Designing an antibody Fv against diphthamide biosynthesis protein 3

A histidine, the only one in the target sequence, sits on a strand of diphthamide biosynthesis protein 3, in a site it shares with tyrosines, leucines, cysteines and aspartates. None of the binders discussed here has been made or assayed, so every structure and binding effect is a prediction.

The target is: METRTGTTTSSSAGSTFEVSREGNIAGFREELIYETISLDDCHYDESLRVFYYACPCGDLFEFTLEQLEAGNLVSECPSCSLRVRVDLKDGDLDPYTAA

The starting Fv is: VH: EVQLVESGGGLVQPGGSLRLSCAASGFTLSDYLMNWVRQAPGKGLEWVGEILDVEGFDTTHYAESVKGRFTISRDDSKNSLYLQMNSLKTEDTAVYYCARITMALGKGLTKDDLMDPWGQGTTVTVSS VL: DIVMTQTPLSLSVTPGQPASISCKSSQSRLSDILALLLNWVLQKPGQSPQRLIYEGSKRDSGVPDRFSGSGSGTDFTLKISRVEAEDVGVYYCMQVLRRPTFGQGTKLEIK

Structure prediction before any mutation:
């Protein structure tokens, strides 16, 4: 099943971000998510501006602050095939960004 | 009680083979990254290799000194870990431990996830 | 590969006196997080290794509060405020990122 490209979907009451595709590419990536985490589950390295989360294989998932600001919410472990998604809510990045 | 028990050590000549076992109780081996670590007589600890179940498939990694000669496997029905050692060298003489070694970074780990048991070890001697 | 360098390799301590063991990582990348990825392990005579300290400074259950771990960047320290006879053994620092990497060990003896 294909999904539509690209996309931000807004609700009529405000903005709701939704990615939809005609087809099953987006569903394929979601089916491979090992865990969905909150930003509070991560350890933030201020000097590198990176959030870390432990992989069961002994390596680290990484999310750069810039990646999260751009809406890229999935990290793949550099040593294994596991992927995690951060459940990022509005305002979650505010403590890490200059006003 | 979380416990690991190694067995299968012994005396073997260079070029020989030996298979070590590690029986786990109190936890399910396939839920955790499992390690073999060895200690040569009078020396420190040296990591040998690891096994983890990733999406139903075993992923293994080995120290360069043993790569191609040692193979780690797991039998989930017996909750047991194995180290097959081939082409043994005198440098492989050591006490061999199985261990659960956890990177405890991030939230959500349980008390049981933070336990890092080591077995009592089994001795391998490679000598002519 | 990461190299963990311990100093000293041997300590002889009078009971009741402090002891300090240093560990240095060759890994300079990730320096802010490396302290959280470092464990201390004790191998008492005739026993298998057992963890004392995880995440650089957190004591395992049953470990006396006279043991403390600290560190920043690539430099880590285990301190024993008052050494007791039961503390004899070999202490290893262990980096747990990707694969466990051990220091050479520090043998603690009682004078």

Binder residues carry HC for the heavy chain or LC for the light chain, and residues without a prefix belong to the target. Numbering runs sequentially along each chain, not by an antibody scheme. The starting Fv is the current lead until a mutant improves on it.

What does HC V54T + LC D32H + LC R98Y do? It is predicted to diminish binding sharply. In the current lead, LC Arg98 of CDR-L3 forms a salt bridge with Asp59, which tyrosine cannot supply. That may contribute, but the mutant cannot be placed reliably on the target, so its contacts are unknown.

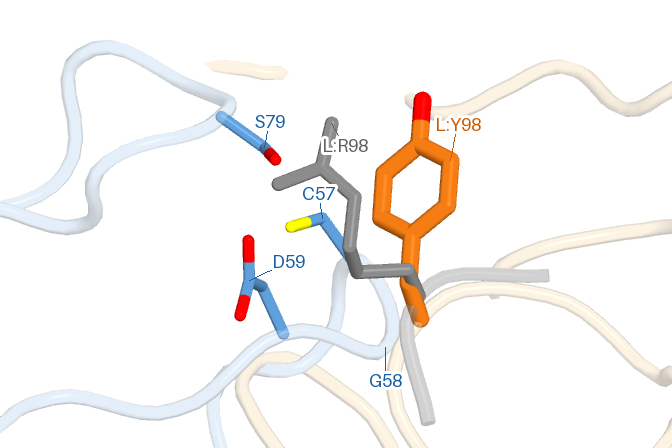
LC R98Y, laid onto the earlier pose near Cys57, Gly58, Asp59 and Ser79, with the old side chain gray, the new one orange and target residues blue. Only one of the repeated predictions is pictured each time, with dashes for its possible hydrogen bonds; a bond that most other predictions lack is treated as absent in the text.

How does HC L105N + LC L30E fare? Predicted binding hardly changes. HC Asn105 in CDR-H3 gives up the leucine's packing on His43, and LC Glu30 in CDR-L1 trades contact with Tyr52 for a place near the like-charged Glu62. The shifted pose may compensate, as LC Asp32 now hydrogen-bonds to His43 and LC Ile33 reaches Leu60.

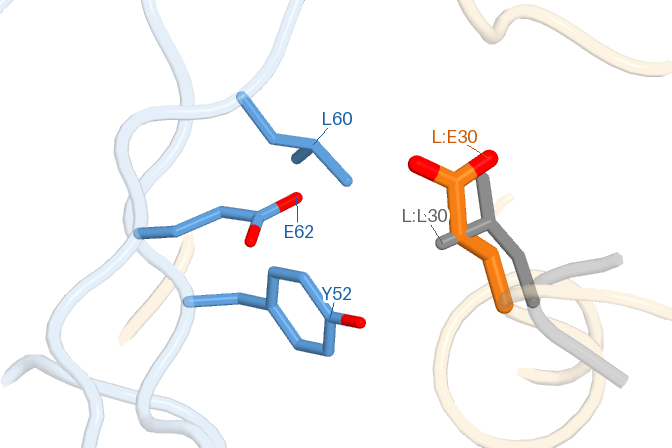
LC L30E near Tyr52, Leu60 and Glu62, with the old binder laid onto the new pose.

What about HC L105Y + LC I33L + LC L36Q? This mutant is predicted to diminish binding. HC Leu105 and LC Leu36 both rest against His43, whereas the tyrosine finds no stable partner and the glutamine only grazes the ring. LC Leu33 adds Leu60 to its contacts, apparently too little to offset the thinner packing around the histidine.

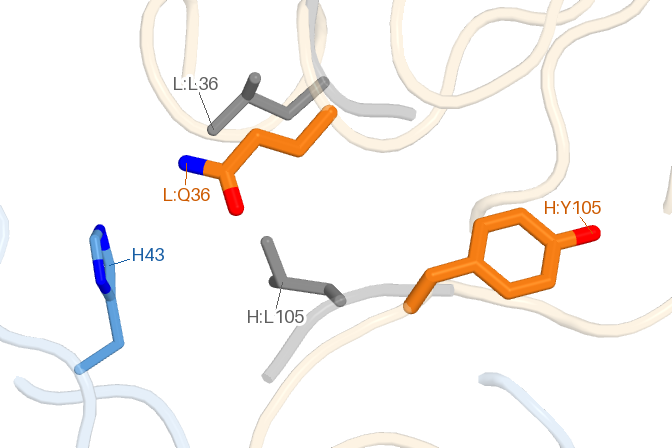
HC L105Y + LC L36Q around His43, with the old binder laid onto the new pose.

What follows from HC V54G + LC L97F? The pair is predicted to diminish binding. In CDR-H2, glycine has no side chain to replace the valine against Leu82, while LC Phe97 in CDR-L3 keeps Leu60 and adds Asp59. The lost packing is a plausible cause, though neither swap is tested alone.

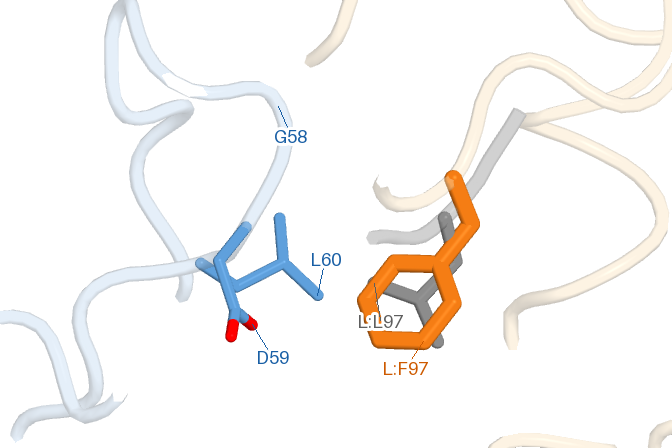
LC L97F beside Gly58, Asp59 and Leu60.

How does HC D31G + HC E55L compare? It leaves predicted binding about level. HC position 31 in CDR-H1 has no lasting contact either way. HC Leu55 settles against Leu82, which the glutamate only brushes, but the extra nonpolar contact brings no evident net gain.

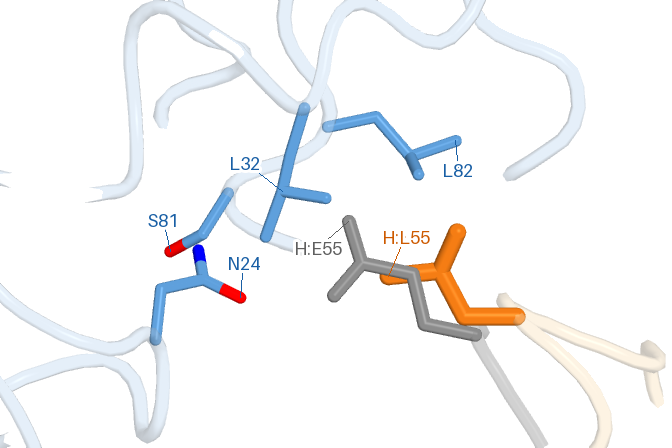
HC E55L with Asn24, Leu32, Ser81 and Leu82.

What happens with LC D32E + LC V96P + LC L97F? Binding is expected to stay much the same. LC Glu32 keeps a negative charge near Asp45, and LC Pro96 skims Gly58 just as the valine does. LC Phe97 again spans Asp59 and Leu60, so the ring seems tolerable in this setting.

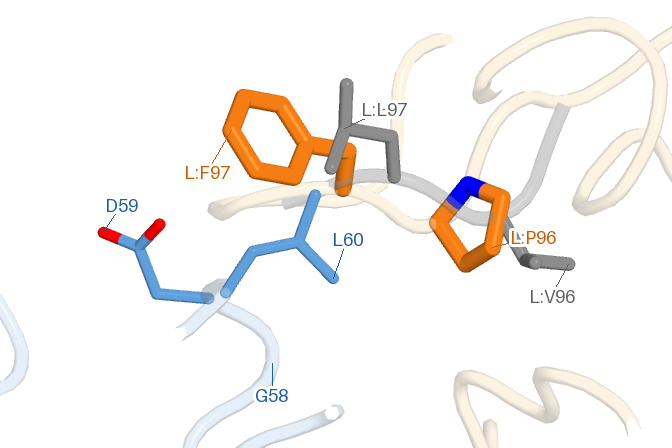
LC V96P + LC L97F beside Gly58, Asp59 and Leu60.

Where does HC V54A + LC D32G land? These swaps are predicted to diminish binding. LC Gly32 removes the like charge near Asp45 but also the hydrogen bond to Ser47, and neighboring LC Ile33 leaves His43. HC Ala54 loses Leu82, as glycine does, suggesting that very small residues serve this position poorly.

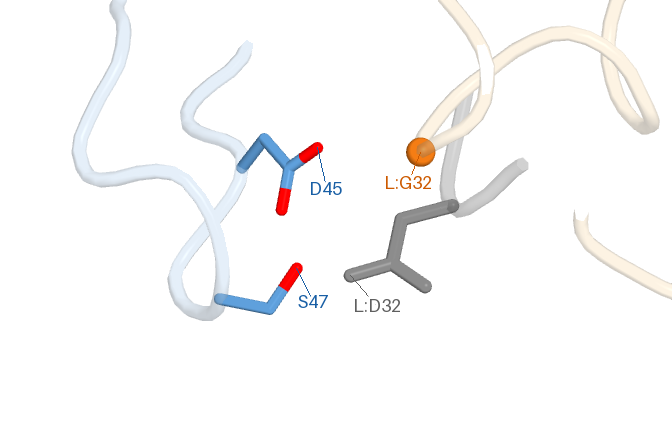
LC D32G near Asp45 and Ser47.

What comes of HC E50M + LC L30W + LC L97M? The trio is predicted to diminish binding. HC Met50 in CDR-H2 still only brushes Cys57, LC Trp30 keeps Tyr52, and LC Met97 keeps Leu60. The pose moves, but the contacts do not explain the loss.

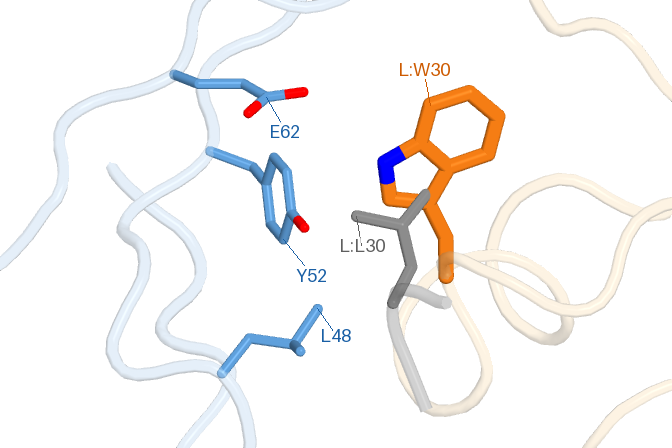
LC L30W with Leu48, Tyr52 and Glu62.

How about HC M103R + HC K107Y + LC L36N? It is predicted to diminish binding greatly, and no dependable pose emerges. In the current lead, HC Met103 of CDR-H3 lies across Ala54, Gly58, Asp59 and Leu60, a snug spot that may not accept a charged arginine. The other swaps put HC Lys107's contact with Asp41 and LC Leu36's with His43 at risk too.

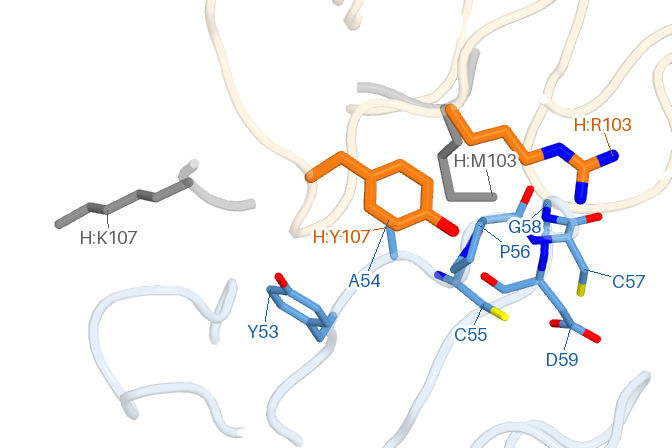
HC M103R + HC K107Y, laid onto the earlier pose along the target stretch from Tyr53 to Asp59.

What is the effect of LC D32N + LC L97D? Together they are predicted to diminish binding. LC Asn32 turns a like-charge encounter with Asp45 into a hydrogen bond, which looks helpful. However, LC Asp97 abandons Leu60 and brings a negative charge close to Asp59, probably the larger effect.

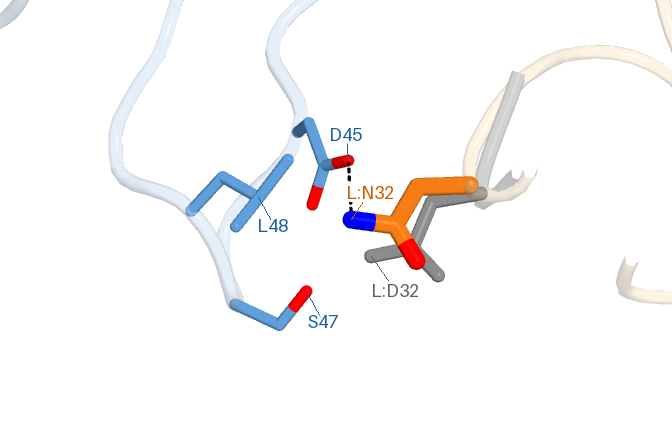
LC D32N near Asp45, Ser47 and Leu48, with the old binder laid onto the new pose.

How does HC E55K + HC M103P turn out? This pair is predicted to diminish binding. HC Lys55 gains packing on Tyr34, but HC Pro103 holds none of the methionine's contacts. Proline's short ring presumably cannot reach across the patch between Ala54 and Leu60.

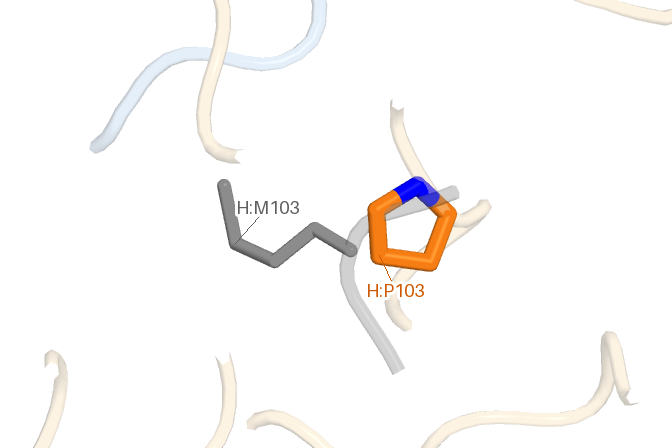
HC M103P, with the old binder laid onto the new pose and no target residue near enough to draw.

What does LC L30W + LC I33V bring? Predicted binding is essentially unchanged. LC Trp30 stays on Tyr52 and adds a hydrogen bond to Glu62, while the shorter LC Val33 keeps Tyr52 but loses His43. The gain and loss may cancel.

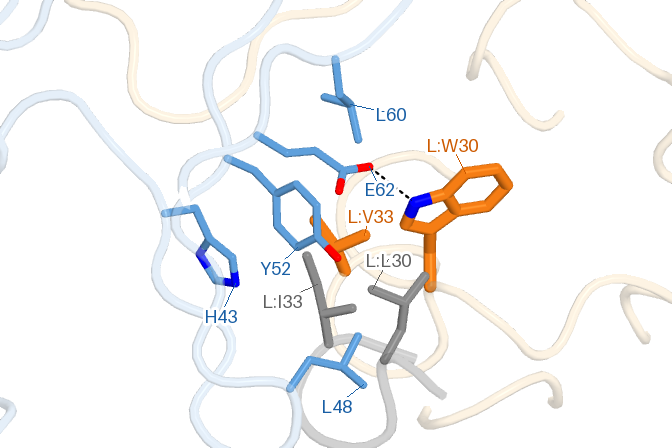
LC L30W + LC I33V among His43, Leu48, Tyr52, Leu60 and Glu62.

What about HC L33I + LC R98D? It is predicted to diminish binding severely, leaving no trustworthy pose. HC Leu33 in CDR-H1 only skims Pro56, Cys57 and Gly58 beforehand, so suspicion falls more on the charge reversal. Aspartate at LC position 98 would be expected to repel Asp59, which the arginine attracts.

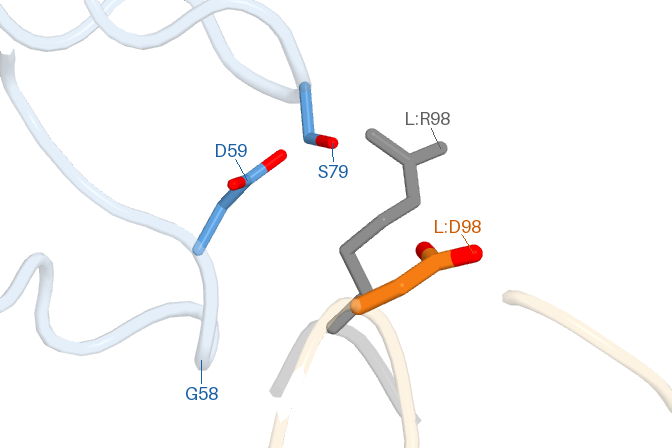
LC R98D, laid onto the earlier pose near Gly58, Asp59 and Ser79.

How does HC L52F + HC A104P + LC D32S fare? It is predicted to boost binding, and all three swaps carry forward into the current lead. LC Ser32 replaces the like charge beside Asp45 with a hydrogen bond and also meets Leu48. HC Phe52 keeps CDR-H2 on Pro56 and Cys57, while HC Pro104 makes no steady contact but may stiffen CDR-H3. As the pose adjusts, HC Val54 gains Tyr34 and HC Leu105 gains Leu60, although HC Met103 slips off Gly58 and Asp59. Relief of repulsion is an appealing explanation, but no single swap can take the credit.

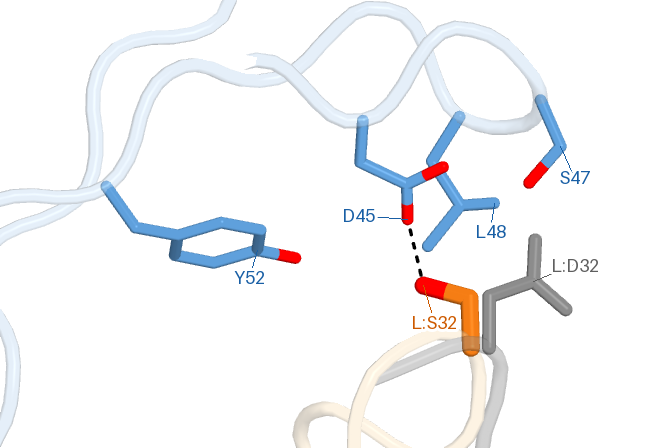
LC D32S with Asp45, Ser47, Leu48 and Tyr52, the old binder laid onto the new pose.

What happens with HC V54W + LC L30W + LC I33W? Relative to the current lead, it is predicted to diminish binding. HC Trp54 adds Leu32, LC Trp30 hydrogen-bonds to Tyr52, and LC Trp33 gains His43 and a hydrogen bond to Asp45. Those gains do not account for the result. HC Leu105 does lose Leu60, so the bulky rings may force a less favorable overall fit.

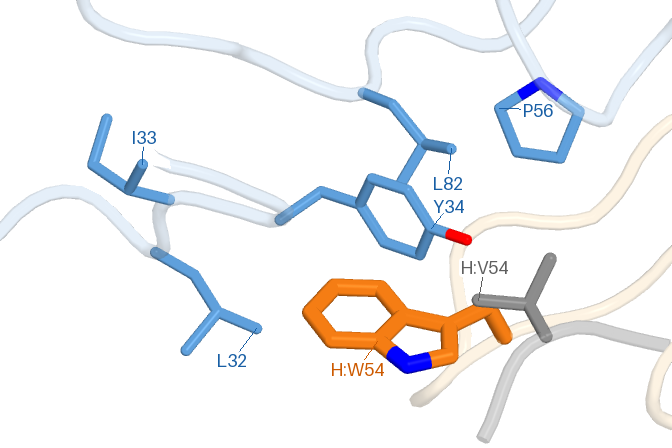
HC V54W among the target's Leu32, Ile33, Tyr34, Pro56 and Leu82.

Where does HC V54K + HC L105M land? The pair is predicted to boost binding, and both swaps join the current lead. Flexible HC Met105 keeps His43 and Leu60, adds Ala54 and makes a backbone hydrogen bond to His43. HC Lys54 leaves Tyr34 and Leu82 for Phe17, whose aromatic ring can suit lysine's long chain and positive tip. HC Glu55 also reaches Phe17, and HC Phe52 extends onto Cys80 and Leu82, so the benefit could come from either loop or both.

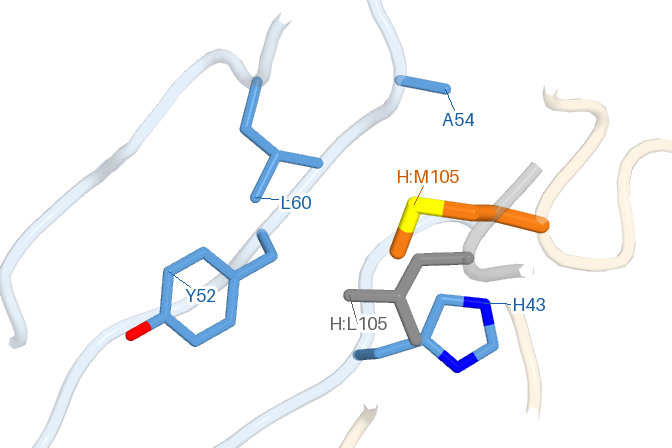
HC L105M with His43, Tyr52, Ala54 and Leu60.

What does HC E55L + HC G106I + LC L97F do? This mutant is predicted to diminish binding steeply. HC Ile106 in CDR-H3 gains Ala54 and Pro56, but HC Phe52 loses Pro56 and Leu82, and HC Phe57 leaves Leu32. HC Leu55 drops the glutamate's contact with Phe17, while LC Phe97 keeps the leucine's partners. The damage seems concentrated in CDR-H2.

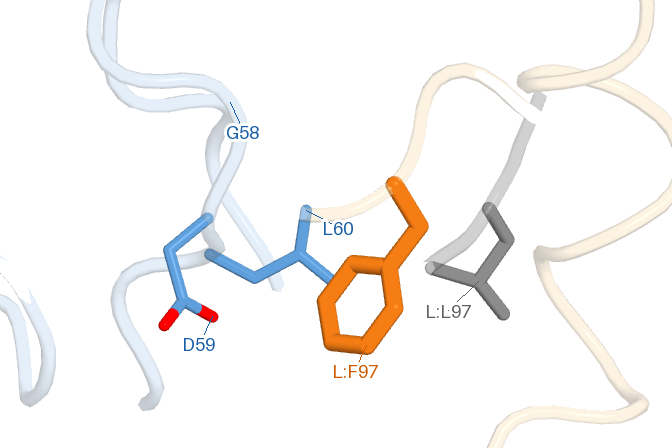
LC L97F in the triple mutant, beside Gly58, Asp59 and Leu60.

How does HC E55L + LC L97F compare? It is predicted to diminish binding sharply, so the HC G106I swap is not needed for a large loss. HC Leu55 moves from Phe17 to Tyr34, HC Phe57 comes away from Phe17, Ser81 and Leu82, and LC Phe97 loses Leu60. Each swap appears earlier in a neutral mutant, which suggests that tolerance depends on the surrounding sequence and pose.

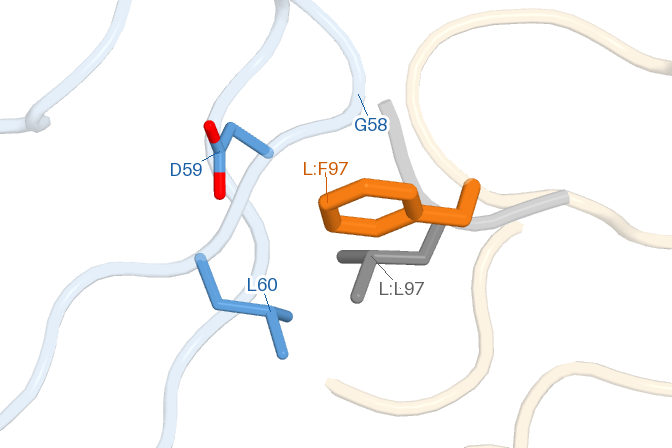
LC L97F in the double mutant, beside Gly58, Asp59 and Leu60.

The best design overall carries HC L52F + HC V54K + HC A104P + HC L105M + LC D32S. Together these swaps are predicted to boost binding greatly over the start, with moderate confidence in the modelled interface.

Its sequence is: VH: EVQLVESGGGLVQPGGSLRLSCAASGFTLSDYLMNWVRQAPGKGLEWVGEIFDKEGFDTTHYAESVKGRFTISRDDSKNSLYLQMNSLKTEDTAVYYCARITMPMGKGLTKDDLMDPWGQGTTVTVSS VL: DIVMTQTPLSLSVTPGQPASISCKSSQSRLSSILALLLNWVLQKPGQSPQRLIYEGSKRDSGVPDRFSGSGSGTDFTLKISRVEAEDVGVYYCMQVLRRPTFGQGTKLEIK

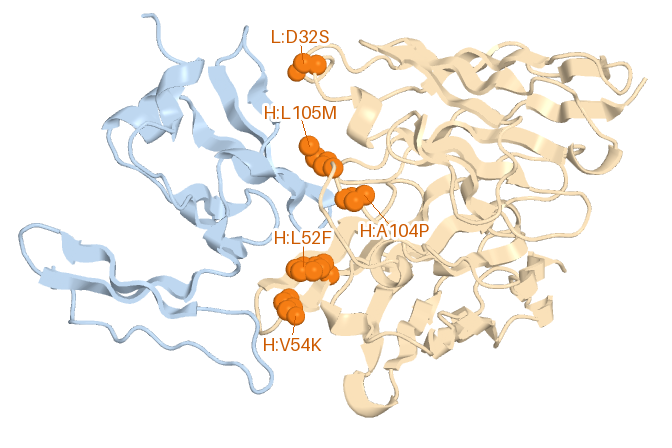
The final complex, with the target pale blue, the binder pale orange and side chains that differ from the start as orange spheres.

What, then, does this target want from a binder? In CDR-H3, the predictions favor flexible nonpolar side chains, with HC Met103 and HC Met105 covering Ala54 and Leu60 and the latter also holding His43. In CDR-H2, they favor aromatic HC Phe52 on Pro56, Cys57, Cys80 and Leu82, with HC Lys54, HC Glu55 and HC Phe57 gathered at Phe17. On the light chain, they favor a small, neutral hydrogen-bonding residue at LC position 32 facing Asp45, and aliphatic residues at LC positions 30, 33, 36 and 97 over Tyr52, His43 and Leu60. LC Arg98 is best kept beside Asp59, with its backbone bonded to Gly58.

The predictions argue against acids near Asp59, very small residues at HC position 54, proline or arginine at HC position 103, several added tryptophans at once, and HC E55L paired with LC L97F. Because every mutant combines swaps, these preferences are inferences about which side chains work together.